Reshaping a nanobody against an Alkalicoccobacillus N-acetyltransferase

A tryptophan on a helix was the landmark of the binding site on this N-acetyltransferase from Alkalicoccobacillus. An asparagine and a glutamate lay one turn further along, and nearby strands offered nonpolar side chains and exposed backbone. All structures and outcomes here were computed, not measured, and may be mistaken.

Target sequence: MIRPALRTDMDALVSIWLTASFKAHDFIAESYWREQQSAMRDVYLPQAHTLVLWNAGEICGFVSLMDHQIAALFVEQEQQGKGYGKQLLRWVQNEYSYLSLQVYTKNERAIQFYKQSGFHIVSEQTDAATGEREYVMEWKKAAE

Starting nanobody, numbered sequentially and not by an antibody scheme: EVQLVESGGGLVQAGGSLRLSCVASGITDSYGLRAWYRQPPGNERDWVATISREQTQEADSVKGRFTVSRDNAKNTLYLQMNSLEPEDTATYYCWDFRNNIWGQGTLVTVSS

Structure prediction before any mutation:
Amino acid sequence: MIRPALRTDMDALVSIWLTASFKAHDFIAESYWREQQSAMRDVYLPQAHTLVLWNAGEICGFVSLMDHQIAALFVEQEQQGKGYGKQLLRWVQNEYSYLSLQVYTKNERAIQFYKQSGFHIVSEQTDAATGEREYVMEWKKAAE
Amino acid sequence: EVQLVESGGGLVQAGGSLRLSCVASGITDSYGLRAWYRQPPGNERDWVATISREQTQEADSVKGRFTVSRDNAKNTLYLQMNSLEPEDTATYYCWDFRNNIWGQGTLVTVSS
């Protein structure tokens, strides 16, 4: 079931984000992600519109938006492979007519996930903080 | 200006019913994702129910007793609360996902 994030969720959301980033972004040093924890908890998450997927007493994943940009979409490691990422993304796609995101070019699994969800690559850039290349991807709701 | 206003709270005896309303103004998408939350005295805000374009969901603690619904023409969200128990005592809030705003809340007190 999906609900809005609560202030009491923040530590759990940061933990999910950190653990997932270590695994999905293994081409970036873990120390970078650890250094970003306070900014994630105290700056980015409070400014975002965040939905939490909650099931069986556990937070299974979340999606965070800044305006029309998906700033984060993560599923708890033990909950992966259950379609939760697609479910979170579908809820956001039902609420917006346009979405954008950035994904590291080396994160092939995430790129395929978004392509299969109707996103397409529109440009490529360098993430100044990490020096890693990113795709900018977009999605537009189909006209009726 | 975007605003949510809850109403319908009050004092009710255990086993009773109440219907809460949340009127949205300045929000053009009346079909968007919205939710009910509650804050029991001295506790954090707790999720109660969500309504989206595709479905409704209620928290396990209220399932079968509370029903979320809406009237899109009136841009109004409802919470029908039946078989009320003292632990349902709380301030009830509505929330709109797209605008990330909360109402000011309406107090429900359930006496034994």
């Amino acid at each position: 079931m999906i609900r809005p994030a609560l202030r009491t969720d923040m530590d759990a959301l940061v933990s999910i984000w950190l653990t997932a980033s270590f695994k999905a972004h293994d081409f970036i040093a873990e120390s970078y992600w650890r250094e970003q924890q306070s900014a994630m908890r105290d700056v980015y998450l409070p400014q975002a519109h965040t939905l939490v997927l909650w099931n069986a007493g556990e937070i299974c994943g979340f999606v965070s938006l800044m305006d029309h940009q998906i700033a984060a979409l993560f599923v708890e490691q033990e909950q992966q492979g259950k379609g939760y990422g697609k479910q979170l993304l579908r809820w956001v796609q039902n609420e917006y007519s346009y979405l954008s995101l950035q994904v590291y070019t080396k994160n092939e699994r995430a790129i395929q996930f978004y392509k299969q969800s109707g996103f397409h690559i529109v440009s490529e850039q360098t993430d100044a903080a990490t020096g890693e290349r990113e795709y900018v991807m977009e999605w537009k709701k189909a006209a009726e | 200006e975007v605003q949510l206003v809850e109403s319908g709270g009050g004092l009710v005896q255990a086993g009773g019913s109440l219907r809460l309303s949340c009127v949205a103004s300045g929000i053009t998408d009346s079909y968007g994702l919205r939710a009910w939350y509650r804050q029991p005295p001295g506790n954090e805000r707790d999720w109660v129910a969500t309504i989206s374009r595709e479905q409704t969901q209620e928290a396990d603690s209220v399932k079968g007793r509370f029903t979320v619904s809406r009237d899109n023409a009136k841009n109004t969200l409802y919470l029908q609360m039946n078989s009320l128990e003292p632990e349902d005592t709380a301030t009830y809030y509505c929330w709109d996902f797209r605008n990330n705003i909360w109402g000011q809340g309406t107090l429900v007190t359930v006496s034994s």

In the starting model, the binder's framework residues Ala35, Tyr37 and Trp47 covered the target's N-terminal segment. CDR1 and CDR2 met the target helix at Trp91, Asn94 and Glu95, while CDR3 lay against the target's His49, Leu51 and Tyr96. Each step made substitutions in the incumbent, the best binder so far.

The first step put glycine in place of Glu54 and serine in place of Gln57. The glutamate had hydrogen-bonded to target Asn94, while the glutamine had touched target Met1 and Trp91 and bonded to the Ile2 backbone. The pair was predicted to destabilize the complex and was dropped. No reliable pose emerged, but glycine may have cost a bond and loosened CDR2.

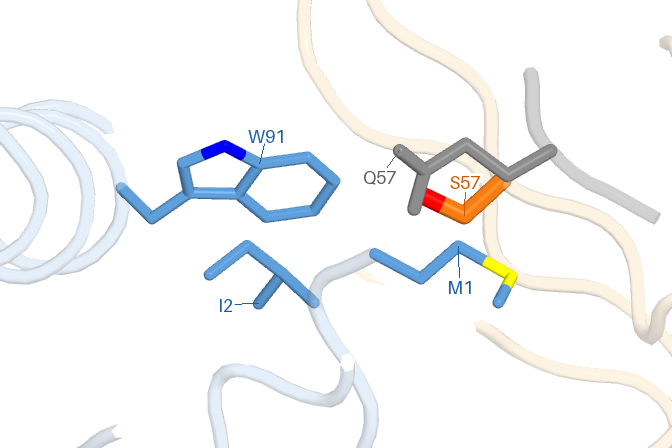
Serine (orange) in place of binder Gln57 (gray), with target Met1, Ile2 and Trp91 (blue). These views use one predicted model apiece and draw its polar contacts as dashes; the text follows the consensus of the predictions, so the two can differ.

Next came glutamine in place of Arg98, which rested on target Tyr96, and lysine in place of Asn99, which had no lasting contact. These were predicted to be harmless but no improvement, so the incumbent stayed. Gln98 still met Tyr96 and hydrogen-bonded to the backbone of target Glu95, suggesting that a long neutral side chain could serve here.

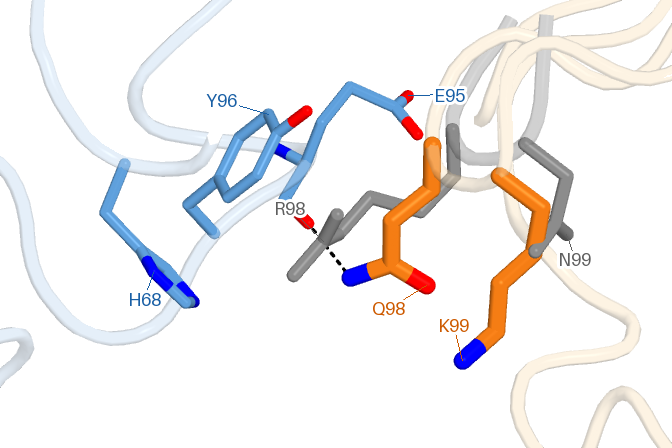
Glutamine and lysine in place of binder Arg98 and Asn99, with target His68, Glu95 and Tyr96.

Serine in place of Thr50, which grazed target Ile2 and Arg3, was paired with glutamate in place of Asn99. This step was expected to reduce affinity and was discarded. The variant could not be placed reliably, and the sparse original contacts did not explain why.

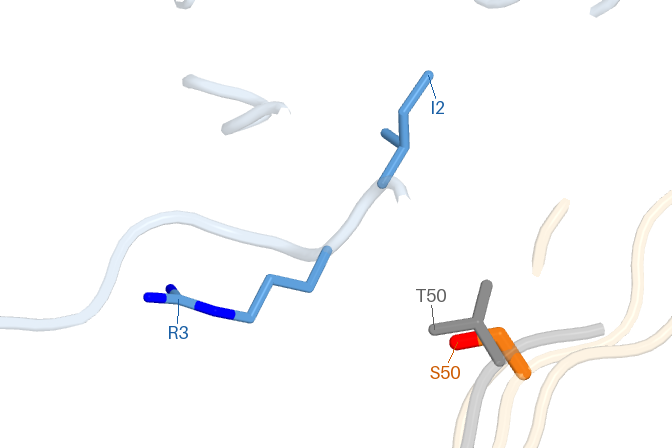
Serine in place of binder Thr50, with target Ile2 and Arg3.

Binder Leu33 lay against target Trp91 and Glu95, bonding to the latter through its backbone, and binder Asn100 touched target His49. Valine in place of Leu33 with histidine in place of Asn100 was predicted to be very harmful, and neither was kept. The pose was uncertain; valine may have lacked the reach, or histidine the room.

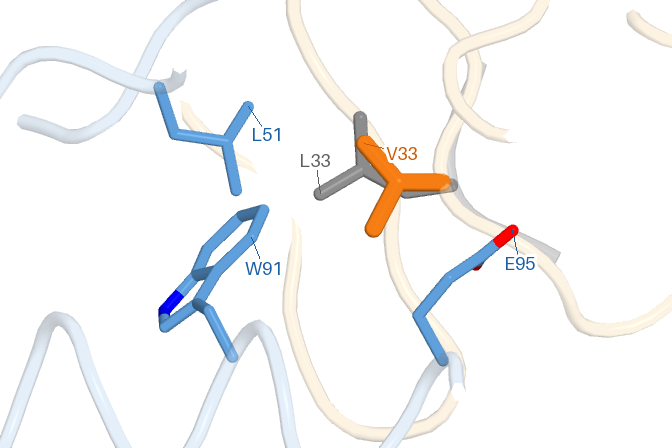
Valine in place of binder Leu33, with target Leu51, Trp91 and Glu95.

The fifth step tried lysine in place of Arg53, which hydrogen-bonded to the backbone of target Asn94, and aspartate in place of Asn100, beside target His49. Predicted to destabilize the complex, the pair was set aside. Without a dependable pose, neither substitution could be singled out.

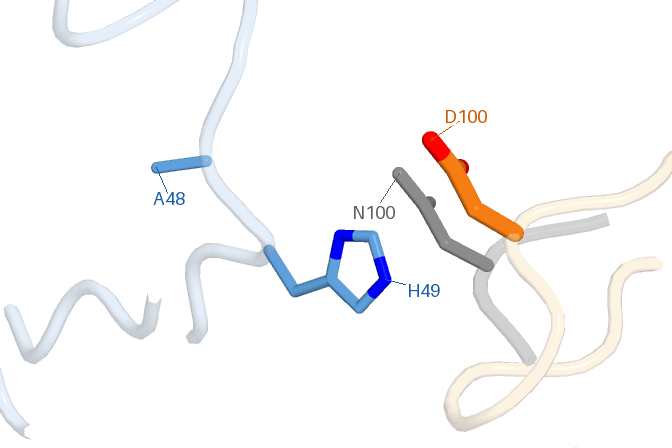
Aspartate in place of binder Asn100, with target Ala48 and His49.

Serine in place of Asp29, whose charge sat near target Glu95, then accompanied serine in place of Gln57, the neighbor of target Met1, Ile2 and Trp91. The combination was predicted to stabilize the complex greatly and became the incumbent. Ser29 made no lasting contact, Ser57 preserved the Ile2 bond and Trp91 contact, and binder Thr50 gained its own bond to the Ile2 backbone. Relief of repulsion between two acids probably contributed, since Ser57 had fared poorly with a different partner, but neither serine was tested alone.

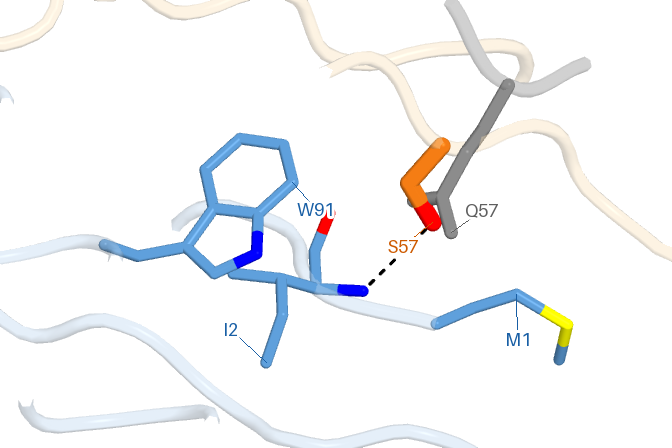
Serine in place of binder Gln57, with target Met1, Ile2 and Trp91.

Binder Glu54 now touched target Asn94, while binder Arg98 met target His49 and Tyr96 and formed a salt bridge with Glu95. Tryptophan in place of Glu54 with glycine in place of Arg98 was expected to reduce affinity sharply and was rejected. No trustworthy pose resulted, though glycine's inability to form the bridge or cover Tyr96 offered one explanation.

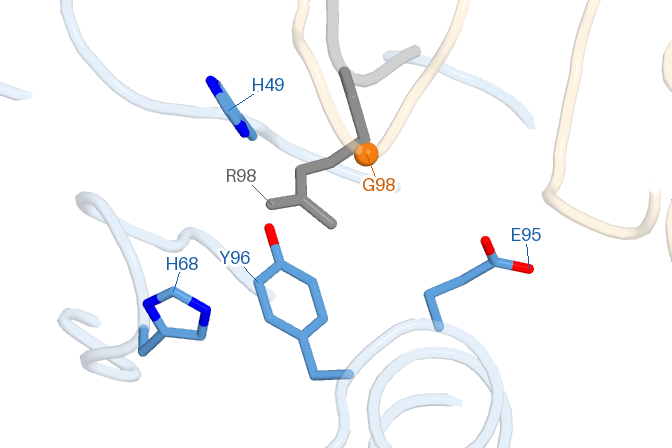
Glycine in place of binder Arg98, with target His49, His68, Glu95 and Tyr96.

The eighth step put proline in place of Gly32, which brushed target Glu95, and tyrosine in place of Ser57, the partner of target Ile2 and Trp91. It was predicted to be very harmful, leaving the incumbent unchanged. Pro32 remained peripheral, while Tyr57 traded both partners for target Met1. The ring probably did not fit where serine had bonded, although proline may also have strained CDR1.

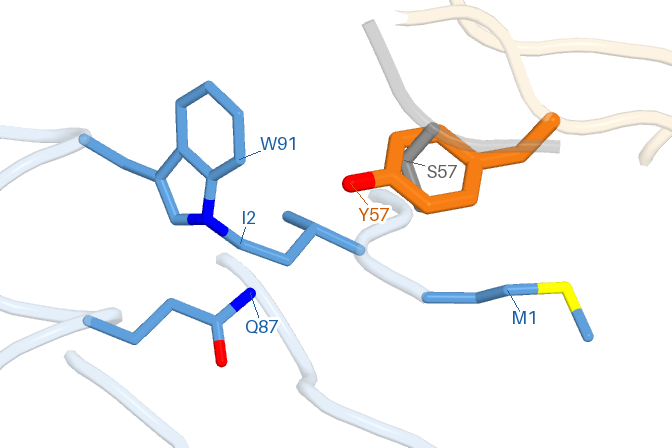
Tyrosine in place of binder Ser57, with target Met1, Ile2, Gln87 and Trp91.

Phenylalanine in place of Ser52, which lay on target Trp91, came with histidine in place of Phe97, which nestled among target Pro4, His49, Thr50, Leu51 and Glu95. They were predicted to destabilize the complex severely and were dropped. With the pose unresolved, crowding at Trp91 and a polar ring in a partly nonpolar pocket were both plausible causes.

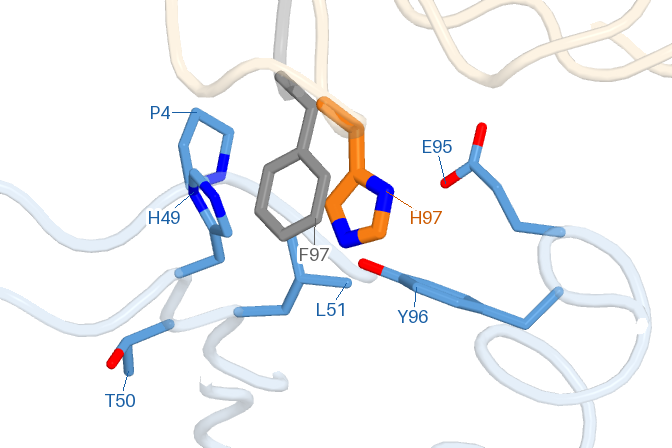
Histidine in place of binder Phe97, with target Pro4, His49, Thr50, Leu51 and Glu95.

Tyrosine in place of Ser52, beside target Trp91, followed, along with alanine in place of Gln55, which touched target Arg90 and Trp91. This pair was expected to reduce affinity greatly and was not kept. No convincing pose was found, again hinting that position 52 had little room for a ring.

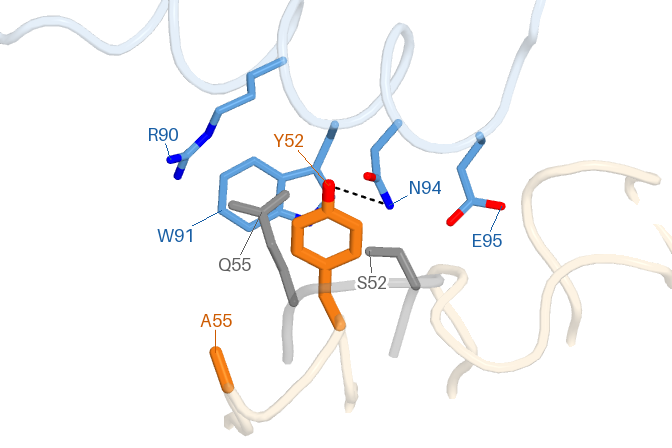
Tyrosine and alanine in place of binder Ser52 and Gln55, with target Arg90, Trp91, Asn94 and Glu95.

The eleventh step introduced methionine in place of Ile51, which grazed target Trp91, and glycine in place of Asn100, by then without a steady partner. The substitutions were predicted to be helpful together and were carried forward. Met51 made no lasting contact and Gly100 only skimmed target His49, so the contacts did not explain the gain.

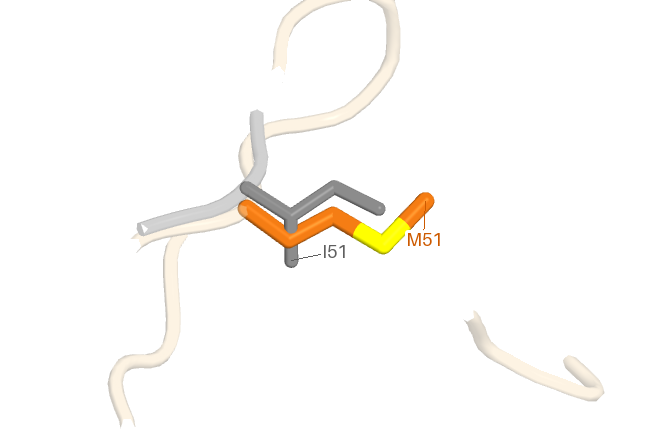
Methionine in place of binder Ile51, with no target residue near enough to draw.

Phenylalanine in place of Gln55 and valine in place of Ser57 altered two neighbors of target Trp91, the serine also being bonded to target Ile2. The step was predicted to be harmful, and the incumbent stood. Phe55 spread across target Arg90, Trp91 and Asn94, while Val57 met target Met1 and Trp91 but lost the backbone bond. That bond may have mattered more than the added packing.

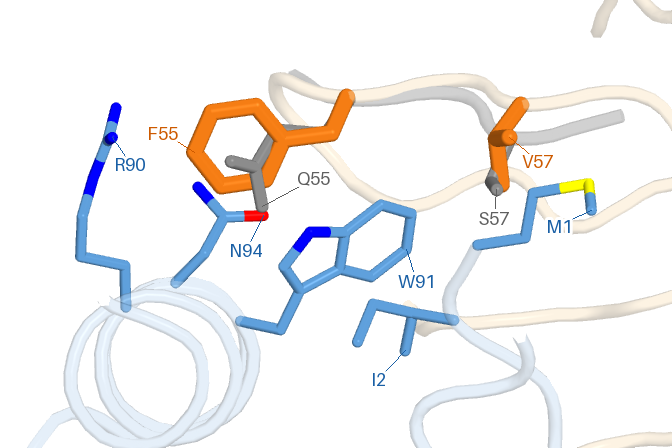
Phenylalanine and valine in place of binder Gln55 and Ser57, with target Met1, Ile2, Arg90, Trp91 and Asn94.

In the incumbent, Arg53 formed a salt bridge with target Glu144, and binder Glu58 brushed target Met1. Serine in place of Arg53 with phenylalanine in place of Glu58 was predicted to destabilize the complex strongly and was rejected. Phe58 stayed marginal, and Ser53 scarcely reached target Asn94. Both the Glu144 bridge and binder Arg98's bridge to target Glu95 disappeared, a likely source of the decline.

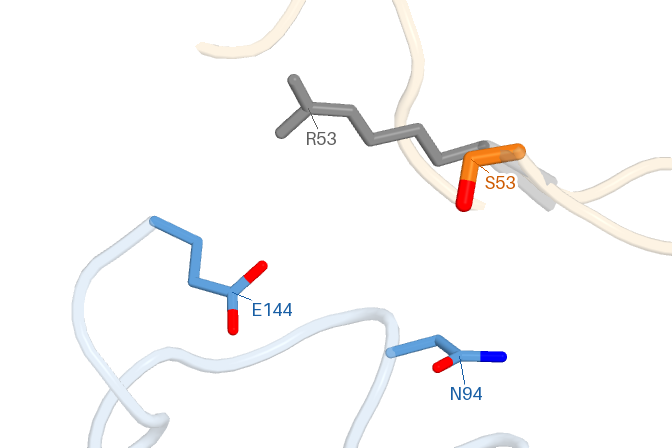
Serine in place of binder Arg53, with target Asn94 and Glu144.

Threonine in place of Arg53, the partner of target Glu144, was then combined with leucine in place of Phe97, in the pocket around target Pro4, His49 and Leu51. Expected to reduce affinity steeply, this variant was discarded. Its pose was uncertain, and the loss of either the charge or the flat ring could have been responsible.

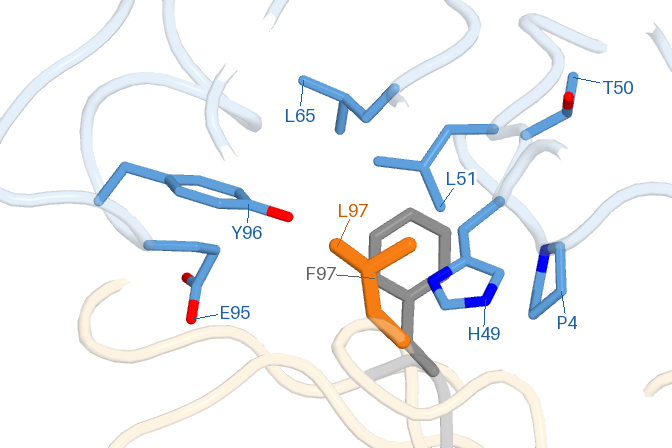
Leucine in place of binder Phe97, with target Pro4, His49, Thr50, Leu51 and Glu95.

Serine in place of the salt-bridging Arg53 returned alongside serine in place of Thr56, which lightly touched target Trp91. The pair was predicted to be very harmful and was not retained. Ser53 merely grazed target Asn94, Ser56 remained marginal, and the same salt bridges vanished. So mild a companion change pointed toward the missing positive charge at position 53.

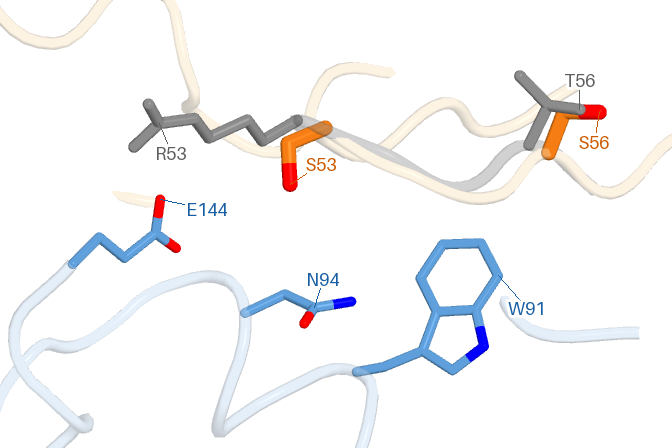
Serines in place of binder Arg53 and Thr56, with target Trp91, Asn94 and Glu144.

The next step put aspartate in place of Thr56 and tryptophan in place of Gly100, which had glancing contacts with target Trp91 and His49, respectively. It was predicted to destabilize the complex greatly, so the incumbent remained. No pose could be trusted, but bulk beside His49 or charge beside Trp91 may have been poorly tolerated.

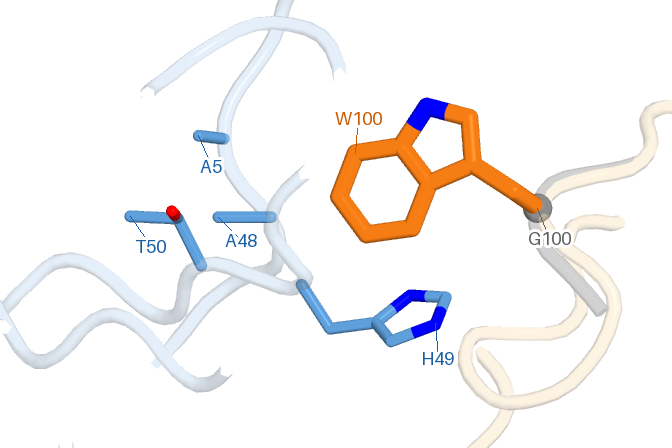
Tryptophan in place of binder Gly100, overlaid on the earlier design's pose, with target Ala5, Ala48, His49 and Thr50.

Lysine in place of Arg53, still paired with target Glu144, came with valine in place of Gln55, which lay on target Trp91. This step was expected to enhance affinity and gave a new incumbent. Lys53 kept the salt bridge and touched target Asn94, despite approaching the like charge of target Lys141. Val55 stayed on Trp91, and binder Ser52 gained hydrogen bonds to target Asn94 and Glu95. A compact nonpolar group probably suited the indole ring, though the credit could not be divided, and lysine had earlier fared poorly alongside Asp100.

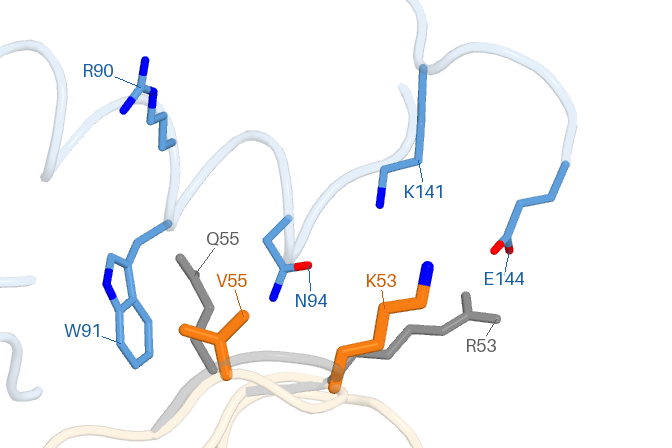
Lysine and valine in place of binder Arg53 and Gln55, with target Arg90, Trp91, Asn94, Lys141 and Glu144.

This design was the best overall, with a confidently modelled interface and predicted binding far better than at the start. It carried Ser29, Met51, Lys53, Val55, Ser57 and Gly100.

Final sequence: EVQLVESGGGLVQAGGSLRLSCVASGITSSYGLRAWYRQPPGNERDWVATMSKEVTSEADSVKGRFTVSRDNAKNTLYLQMNSLEPEDTATYYCWDFRNGIWGQGTLVTVSS

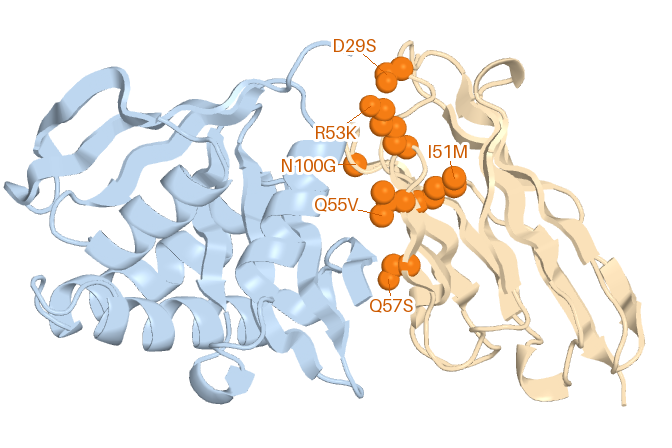
The final complex, with the target pale blue, the binder pale orange and side chains that differ from the start as orange spheres.

Because substitutions came in pairs, the preferences of single positions remained inferences. Along the target's strands, the predictions favored a binder with phenylalanine at 97 and small hydroxyl side chains at 50 and 57 to bond with the Ile2 backbone. The binder's aromatic Tyr37, Trp47 and Trp95 also covered this surface but were never varied. Against the target helix, the predictions favored leucine at 33, serine at 52 and compact valine at 55, with a long positive side chain at 53 for target Glu144 and a long polar one at 98 for target Glu95 and Tyr96. They disfavored an acid at binder position 29, rings at 52, 57 or 100, glycine at 54 or 98, and giving up a backbone hydrogen bond for extra packing.